# Reading Mutations at an Antibody Interface: An Fv Against an LprI-like Domain

The target is the lysozyme inhibitor LprI-like N-terminal domain-containing protein from Bacteroidota.

Target sequence: MAQRMKIDNTIVGMNKAIQEMSSAYDQLLNKYYNRLLKLLKPQDKATLVTTQKDWLQFRDTESKLIRTLSKDEYSGGGTIKSNIITSSYADLVVKRCIDIFNYYNNIVQSSK

Starting Fv, VH then VL, each numbered sequentially from its first residue: VH: EVQLVQSGAEVKKPGESLRISCKGSGYWYYHYYISWVRQMPGKGLEWMGRINLLFGKANYSPSFQGHVTLSADKSISTAYLQWSSLKASDTAIYYCARHPGMGLLDGESWGQGTLVTVSS VL: DIQMTQSPSSLSASVGDRVTITCRASQSIDYNVNWYQQKPGKAPKLLIYAAFIRESGVPSRFSGRLSGTDFTLTISSLQPEDFATYYCQQGDDDQSTFGQGTKVEIK

Every structure, contact and outcome below was computed by a structure prediction model, and none has been confirmed by experiment.

## VH Y29Q, VH H31Y and VH G101E

The first candidate, built on the starting Fv as the working design, carried three VH mutations: Y29Q and H31Y in CDR-H1, and G101E in CDR-H3. Together they were predicted to weaken binding, so the starting Fv remained the working design. Neither version was placed reliably on the target, so no contacts can be compared and the contacts offer no explanation.

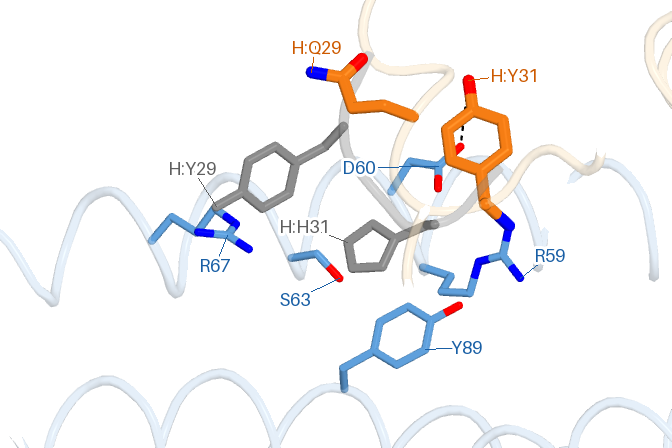
VH H31Y and Y29Q, with the old side chains in gray, the new ones in orange and target residues R59, D60, S63, R67 and Y89 in blue. Throughout, dashed lines are the polar contacts of just the one model drawn; the text counts only contacts that most of the models share.

## VH F55D

This candidate replaced a large aromatic residue in CDR-H2 with a small acidic one. It was expected to be a far stronger binder, and it became the working design. The contacts of F55 were never resolved, but D55 was modelled with a hydrogen bond to the target's S23 and packing against the same residue. A likely reason is that a charged, hydrogen-bonding side chain suits a polar serine better than a greasy ring does.

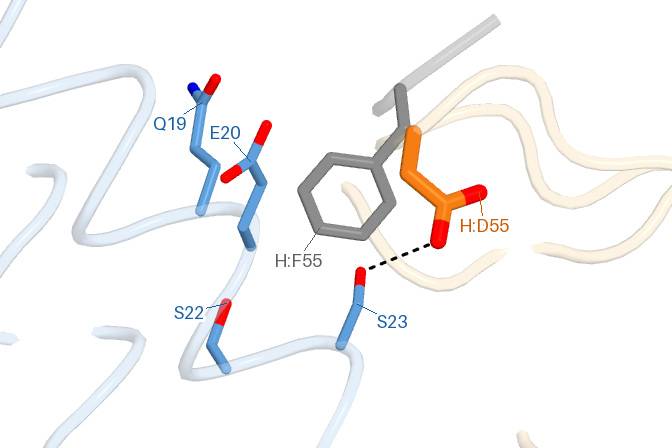
VH F55D beside target residues Q19, E20, S22 and S23.

## VH L54S

Next door in CDR-H2, a branched apolar side chain gave way to a small polar one. The mutation was predicted to weaken binding, and the working design kept L54. That leucine had packed on the target's Q19, whereas S54 made only a slight touch on S23. Elsewhere, VH K74 lost its hydrogen bond to Q19 and VH L104 its packing on L56, while VL Y31 gained packing on P42. The smaller side chain probably covered too little of the target's surface.

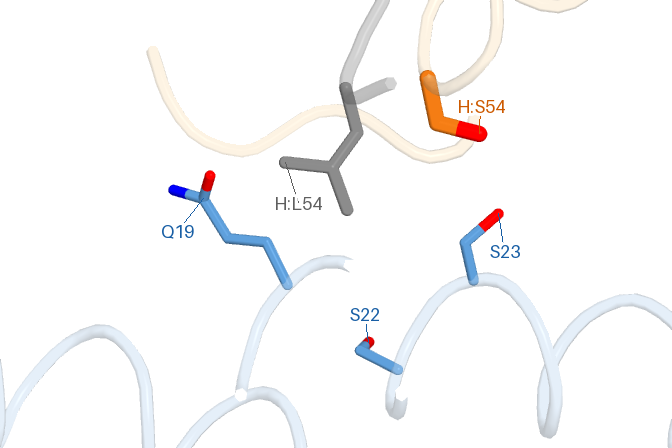
VH L54S beside target residues Q19, S22 and S23.

## VH D55W

Here the new aspartate in CDR-H2 was exchanged for tryptophan, the largest side chain available. The candidate was expected to reduce affinity, and D55 stayed in the working design. W55 packed on the target's Q19 and S23, but the hydrogen bond to S23 was gone, as was the one from VH K74 to Q19. VH L104 also moved from K53 to Y33. More surface contact apparently did not make up for the lost polar partner.

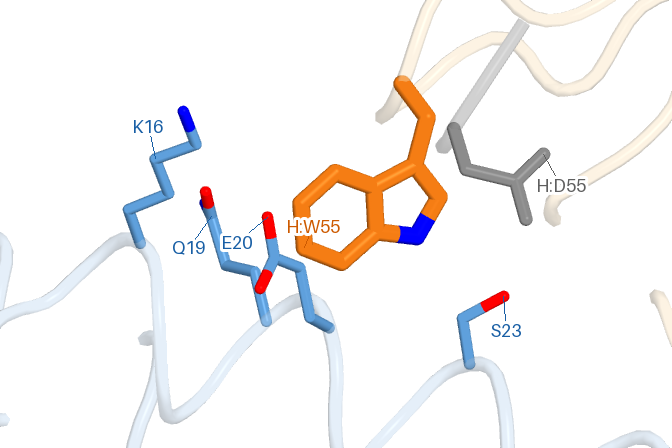
VH D55W beside target residues K16, Q19, E20 and S23.

## VL Y49F

This framework mutation on the light chain removed a single hydroxyl group. It was nevertheless predicted to weaken binding, so Y49 was retained. Both the tyrosine and the phenylalanine packed on the target's V49 and K53, so the direct contacts do not explain the result. The changes lay in VH: L104 left K53 and L56 for Y33, and L54 picked up S22 and S23.

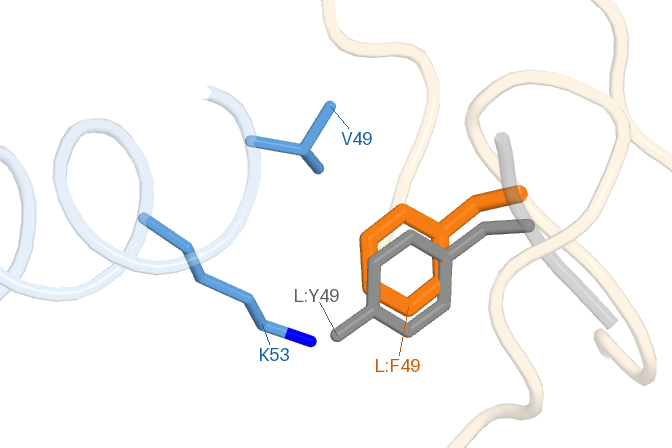
VL Y49F beside target residues V49 and K53.

## VH G103L, VL Y31F and VL D93N

Three loops changed at once: CDR-H3 gained a bulky side chain, CDR-L1 lost a hydroxyl and CDR-L3 lost a negative charge. The candidate was expected to be a far weaker binder, and the working design stood. Before the change, the backbone of G103 hydrogen-bonded to the target's N30, VL Y31 packed on K45, and VL D93 lightly touched N30. Afterwards no reliable placement remained. Leucine may have crowded the spot where glycine fitted, but the three mutations cannot be separated.

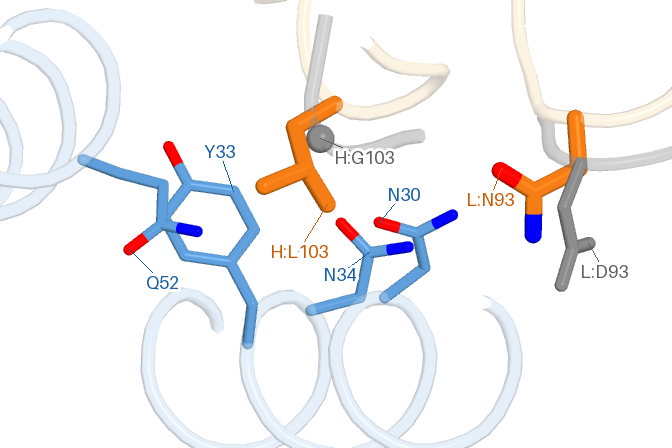
VH G103L and VL D93N beside target residues N30, Y33, N34 and Q52.

## VH Y29S and VH Y30E

This pair removed two neighboring aromatic rings from CDR-H1. Affinity was expected to stay about the same, and the working design was not replaced. Y29 had only brushed the target's R67, and S29 made no steady contact. Y30 had packed on Y89 and hydrogen-bonded to it through its backbone; E30 formed a salt bridge with R67 instead. VH K74 also lost its hydrogen bond to Q19, and VH L104 its packing on K53. The new pairing of opposite charges plausibly offset these losses.

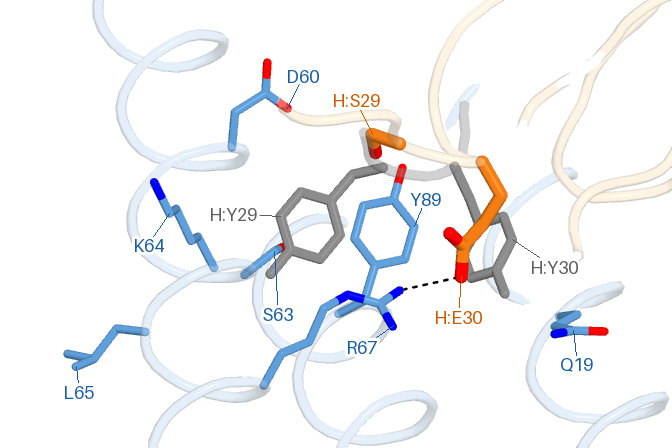
VH Y30E and Y29S beside target residues Q19, D60, S63, K64, L65, R67 and Y89.

## VH Y33L and VL Y31W

One tyrosine in CDR-H1 became leucine, and one in CDR-L1 became tryptophan. The candidate was predicted to weaken binding severely, leaving the working design unchanged. VH Y33 had hydrogen-bonded to the target's D26, and VL Y31 had packed on K45; the new complex was not placed reliably. Leucine's side chain cannot form a hydrogen bond, which may have mattered at D26, though the VL mutation could share the blame.

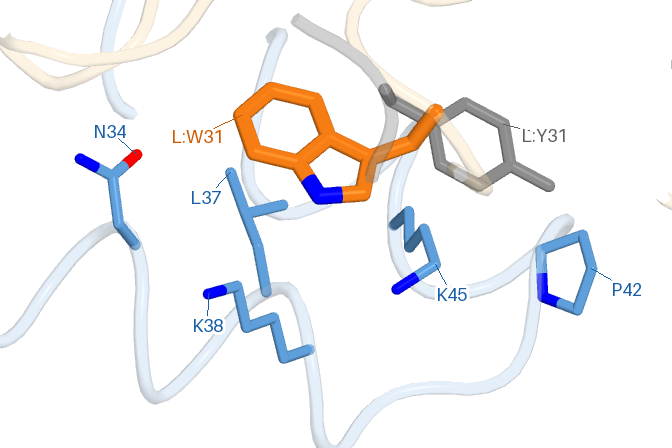
VL Y31W beside target residues N34, L37, K38, P42 and K45.

## VH H31M and VL A50Y

This candidate put a flexible apolar side chain in CDR-H1 and a large aromatic one in CDR-L2. It was expected to reduce affinity, so both original residues were kept. H31 had packed on the target's S22 and Y89, while M31 found no steady partner. VL Y50 kept the packing on V49 that A50 had made and added K45. In VH, Y29 gained packing on I85, L54 gained S23, and R98 gained a salt bridge with D60. These gains did not rescue the candidate, perhaps because methionine lacks histidine's polar ring.

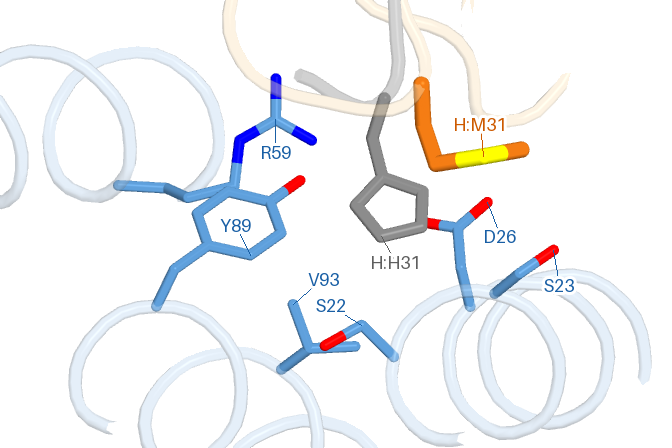
VH H31M beside target residues S22, S23, D26, R59, Y89 and V93.

## VH Y30F, VL Y49E and VL F52Y

A hydroxyl was removed in CDR-H1, an acid entered the VL framework, and a hydroxyl was added in CDR-L2. Together these mutations were predicted to weaken binding, and none was carried forward. F30 packed on the target's S63 and no longer met Y89. VL E49 exchanged packing on V49 and K53 for a salt bridge with K53, and VL Y52 moved from A46 to P42 and K45. Among the VH losses were the hydrogen bond from Y32 to D60 and the packing of L104 on K53 and L56. One salt bridge seems to have been poor payment for so much lost packing.

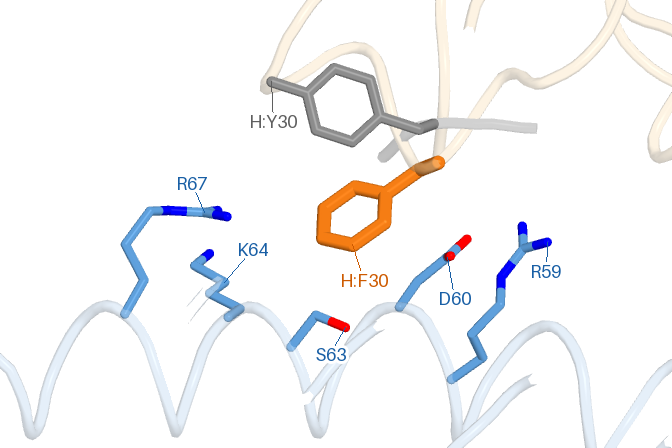
VH Y30F beside target residues R59, D60, S63, K64 and R67, with the old binder laid onto the new pose.

## VH M102G and VH D106E

Both mutations fell in CDR-H3: one removed a side chain, and the other lengthened an acid by one carbon. The pair was expected to enhance affinity and became part of the working design. M102 had packed on the target's N30, with a backbone hydrogen bond to it; the backbone of G102 instead bonded to D26 and Q52. D106 had no steady contact, whereas E106 formed a salt bridge with K53. The longer acid probably reached the lysine, but the benefit belongs to the pair.

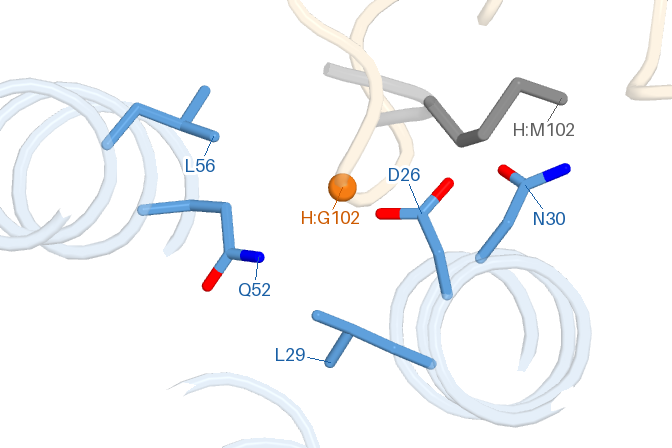
VH M102G beside target residues D26, L29, N30, Q52 and L56.

## VL F52R

In CDR-L2, an aromatic ring was replaced by a long, positively charged side chain. This single mutation was predicted to weaken binding, so F52 was retained. The phenylalanine had packed on the target's K45 and A46; the arginine only grazed P42, Q43 and A46. The backbone hydrogen bond from VH G102 to D26 also disappeared. Placing a positive charge near K45 was probably unfavorable.

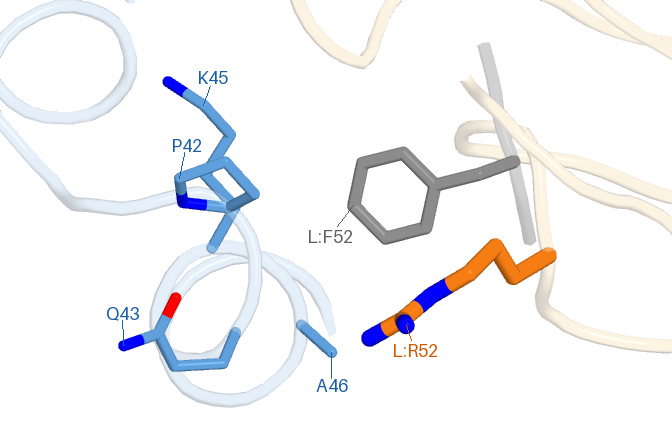
VL F52R beside target residues P42, Q43, K45 and A46.

## VH Y29F, VH D55Y and VL Y49F

This candidate altered CDR-H1, CDR-H2 and the VL framework. It was expected to be a weaker binder, and the working design was left as it was. F29 lost the packing on the target's R67, and VL F49 kept its contacts with V49 and K53. Y55 packed on S22, S23 and D26 and hydrogen-bonded to S22, but D55's hydrogen bond to S23 was lost. VH Y30, Y33 and G103 gained hydrogen bonds to R67, N30 and N34, while N52, P100 and G102 lost contacts with S23, L56 and D26. The loss of bonding to S23 may have counted, but no mutation can be singled out.

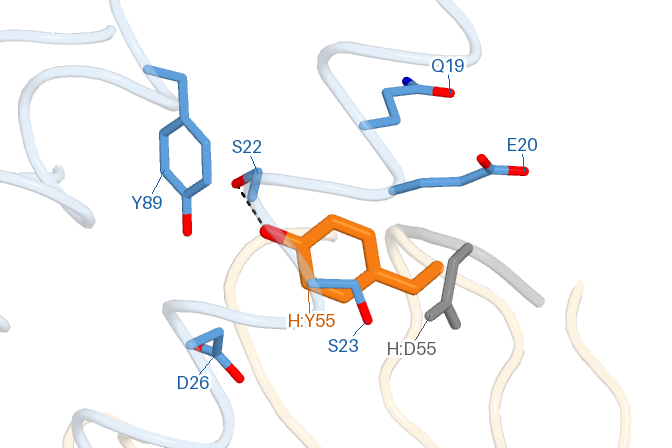
VH D55Y beside target residues Q19, E20, S22, S23, D26 and Y89.

## VH H31K and VL Y49W

A lysine entered CDR-H1, and a larger aromatic ring entered the VL framework. The pair was predicted to weaken binding sharply, so neither was kept. H31 had packed on the target's Y89, with its backbone hydrogen-bonded to R59, and VL Y49 had packed on V49 and K53. No dependable pose remained afterwards. A lysine close to R59 could bring like charges together, though the tryptophan may have contributed as well.

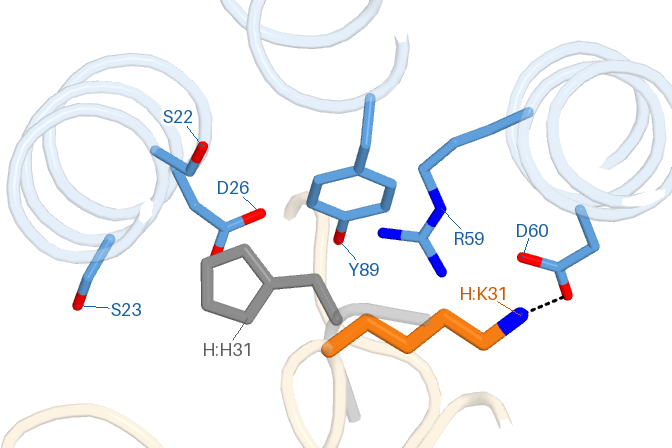
VH H31K beside target residues S22, S23, D26, R59, D60 and Y89.

## VH D55S and VL D93K

Two acids were removed, one from CDR-H2 and one from CDR-L3. The candidate was expected to reduce affinity, and both aspartates stayed. D55's hydrogen bond to the target's S23 shrank to a faint touch from S55. VL D93 had lightly met Q27 and N30, and K93 lightly met only N30. The short, uncharged serine was probably a poorer partner for S23, although the VL change came with it.

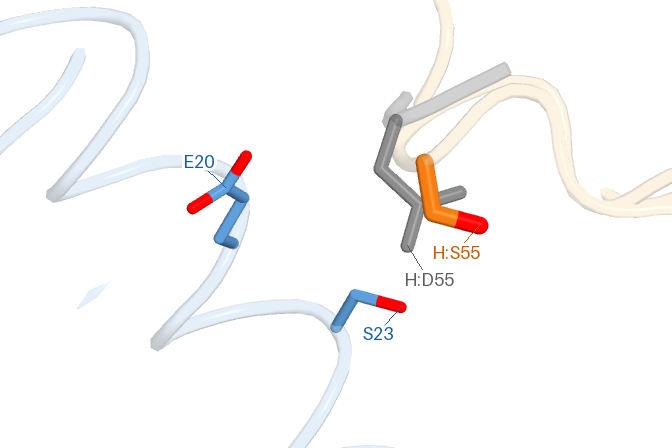
VH D55S beside target residues E20 and S23.

## VH L104D

This mutation put a charged acid in place of an apolar residue in CDR-H3. Alone, it was predicted to weaken binding drastically, and L104 remained. The leucine had packed on the target's Y33, K53 and L56, but D104 made no steady contact, even with K53 nearby. Contacts from VL N32 to N34, VL A50 to V49 and VL F52 to A46 vanished too. An acid is likely a poor match for the apolar surface around L56.

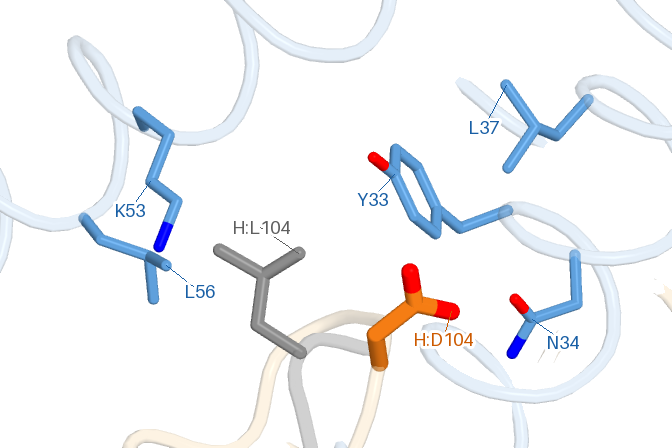
VH L104D beside target residues Y33, N34, L37, K53 and L56.

## VH H31N, VH K57Y and VH L104M

These mutations touched all three VH loops: a small amide in CDR-H1, an aromatic ring in CDR-H2 and a flexible apolar side chain in CDR-H3. The trio was expected to enhance affinity and was carried forward in the working design. N31's side chain hydrogen-bonded to the backbone of the target's S22, its backbone bonded to Y89, and it packed on D26. M104 kept K53 and L56, gave up Y33 and added V49 and Q52. Position 57 had no steady contact before or after. Asparagine's small polar side chain probably suited S22, but the gain cannot be divided among the three.

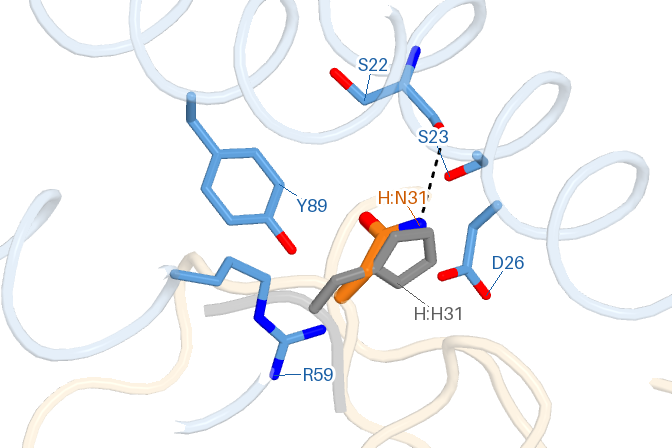
VH H31N beside target residues S22, S23, D26, R59 and Y89.

## VH Y30T, VH N52H and VH L54S

This candidate trimmed a tyrosine in CDR-H1 and altered two CDR-H2 residues. It was predicted to weaken binding, so all three original residues stayed. Y30 had packed on the target's D60, S63 and Y89 and hydrogen-bonded to the backbone of D60; T30 held nothing steadily. H52 packed on S23 but lost N52's hydrogen bond, while S54 swapped packing on Q19 for a hydrogen bond to its backbone. VH Y29 gained D60, and N31 exchanged D26 and Y89 for S22 and R59. VL D30 lost its salt bridge with K38. Threonine was probably too small to replace the tyrosine, though the mutations came together.

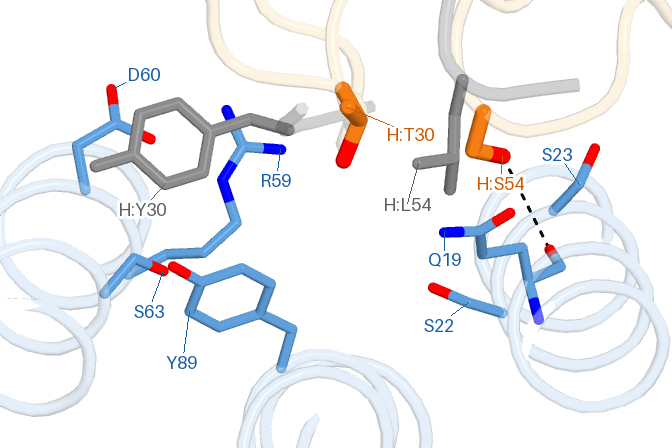
VH Y30T and L54S beside target residues Q19, S22, S23, R59, D60, S63 and Y89.

## The Best Design

The best design carried F55D, M102G, D106E, H31N, K57Y and L104M, all in VH. It was expected to be a far stronger binder than the starting Fv, with only moderate confidence in its modelled interface.

Final Fv, VH then VL: VH: EVQLVQSGAEVKKPGESLRISCKGSGYWYYNYYISWVRQMPGKGLEWMGRINLLDGYANYSPSFQGHVTLSADKSISTAYLQWSSLKASDTAIYYCARHPGGGMLEGESWGQGTLVTVSS VL: DIQMTQSPSSLSASVGDRVTITCRASQSIDYNVNWYQQKPGKAPKLLIYAAFIRESGVPSRFSGRLSGTDFTLTISSLQPEDFATYYCQQGDDDQSTFGQGTKVEIK

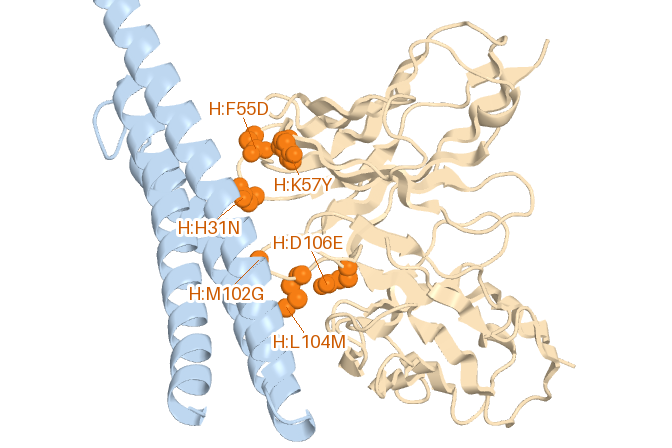
The whole final complex, with the target in pale blue, the binder in pale orange and the side chains that differ from the start as orange spheres.

## What This Target Wants from a Binder

The clearest lesson concerns VH 55, which faces the target's S23. The predictions favor aspartate: phenylalanine and tryptophan each did worse in direct comparisons, and tyrosine and serine did worse in company. None of the replacements was modelled with a hydrogen bond to S23. Beside it, VH 54 favors leucine, which packs on Q19; serine fell short alone and again in a group.

VH 104 needs an apolar side chain against L56 and its surroundings. Leucine and methionine both served, and aspartate was a large setback. Elsewhere in CDR-H3, glycine at 102 and glutamate at 106 are favored as a pair, the latter facing K53.

In CDR-H1, asparagine at 31 looks suitable near S22, while tyrosine, methionine and lysine all appeared in weaker candidates, always with other mutations. Tyrosine at 30 is a sensible default near D60, S63 and Y89, although glutamate, facing R67, was roughly neutral alongside Y29S. Tyrosine at 33, facing D26, is worth keeping, but its case rests on a paired change.

On VL, the predictions favor tyrosine at 49 against V49 and K53, though the contacts do not show why phenylalanine was weaker. Phenylalanine at 52 suits K45 and A46, and arginine there should be avoided. VL 31 favors tyrosine more tentatively, since its replacements were never tested alone.

Overall, the predictions favor small polar or acidic side chains near S22 and S23, apolar ones around V49 and L56, and an acid within reach of K53. They speak against bulk at VH 55, an acid at VH 104 and added positive charge near K45.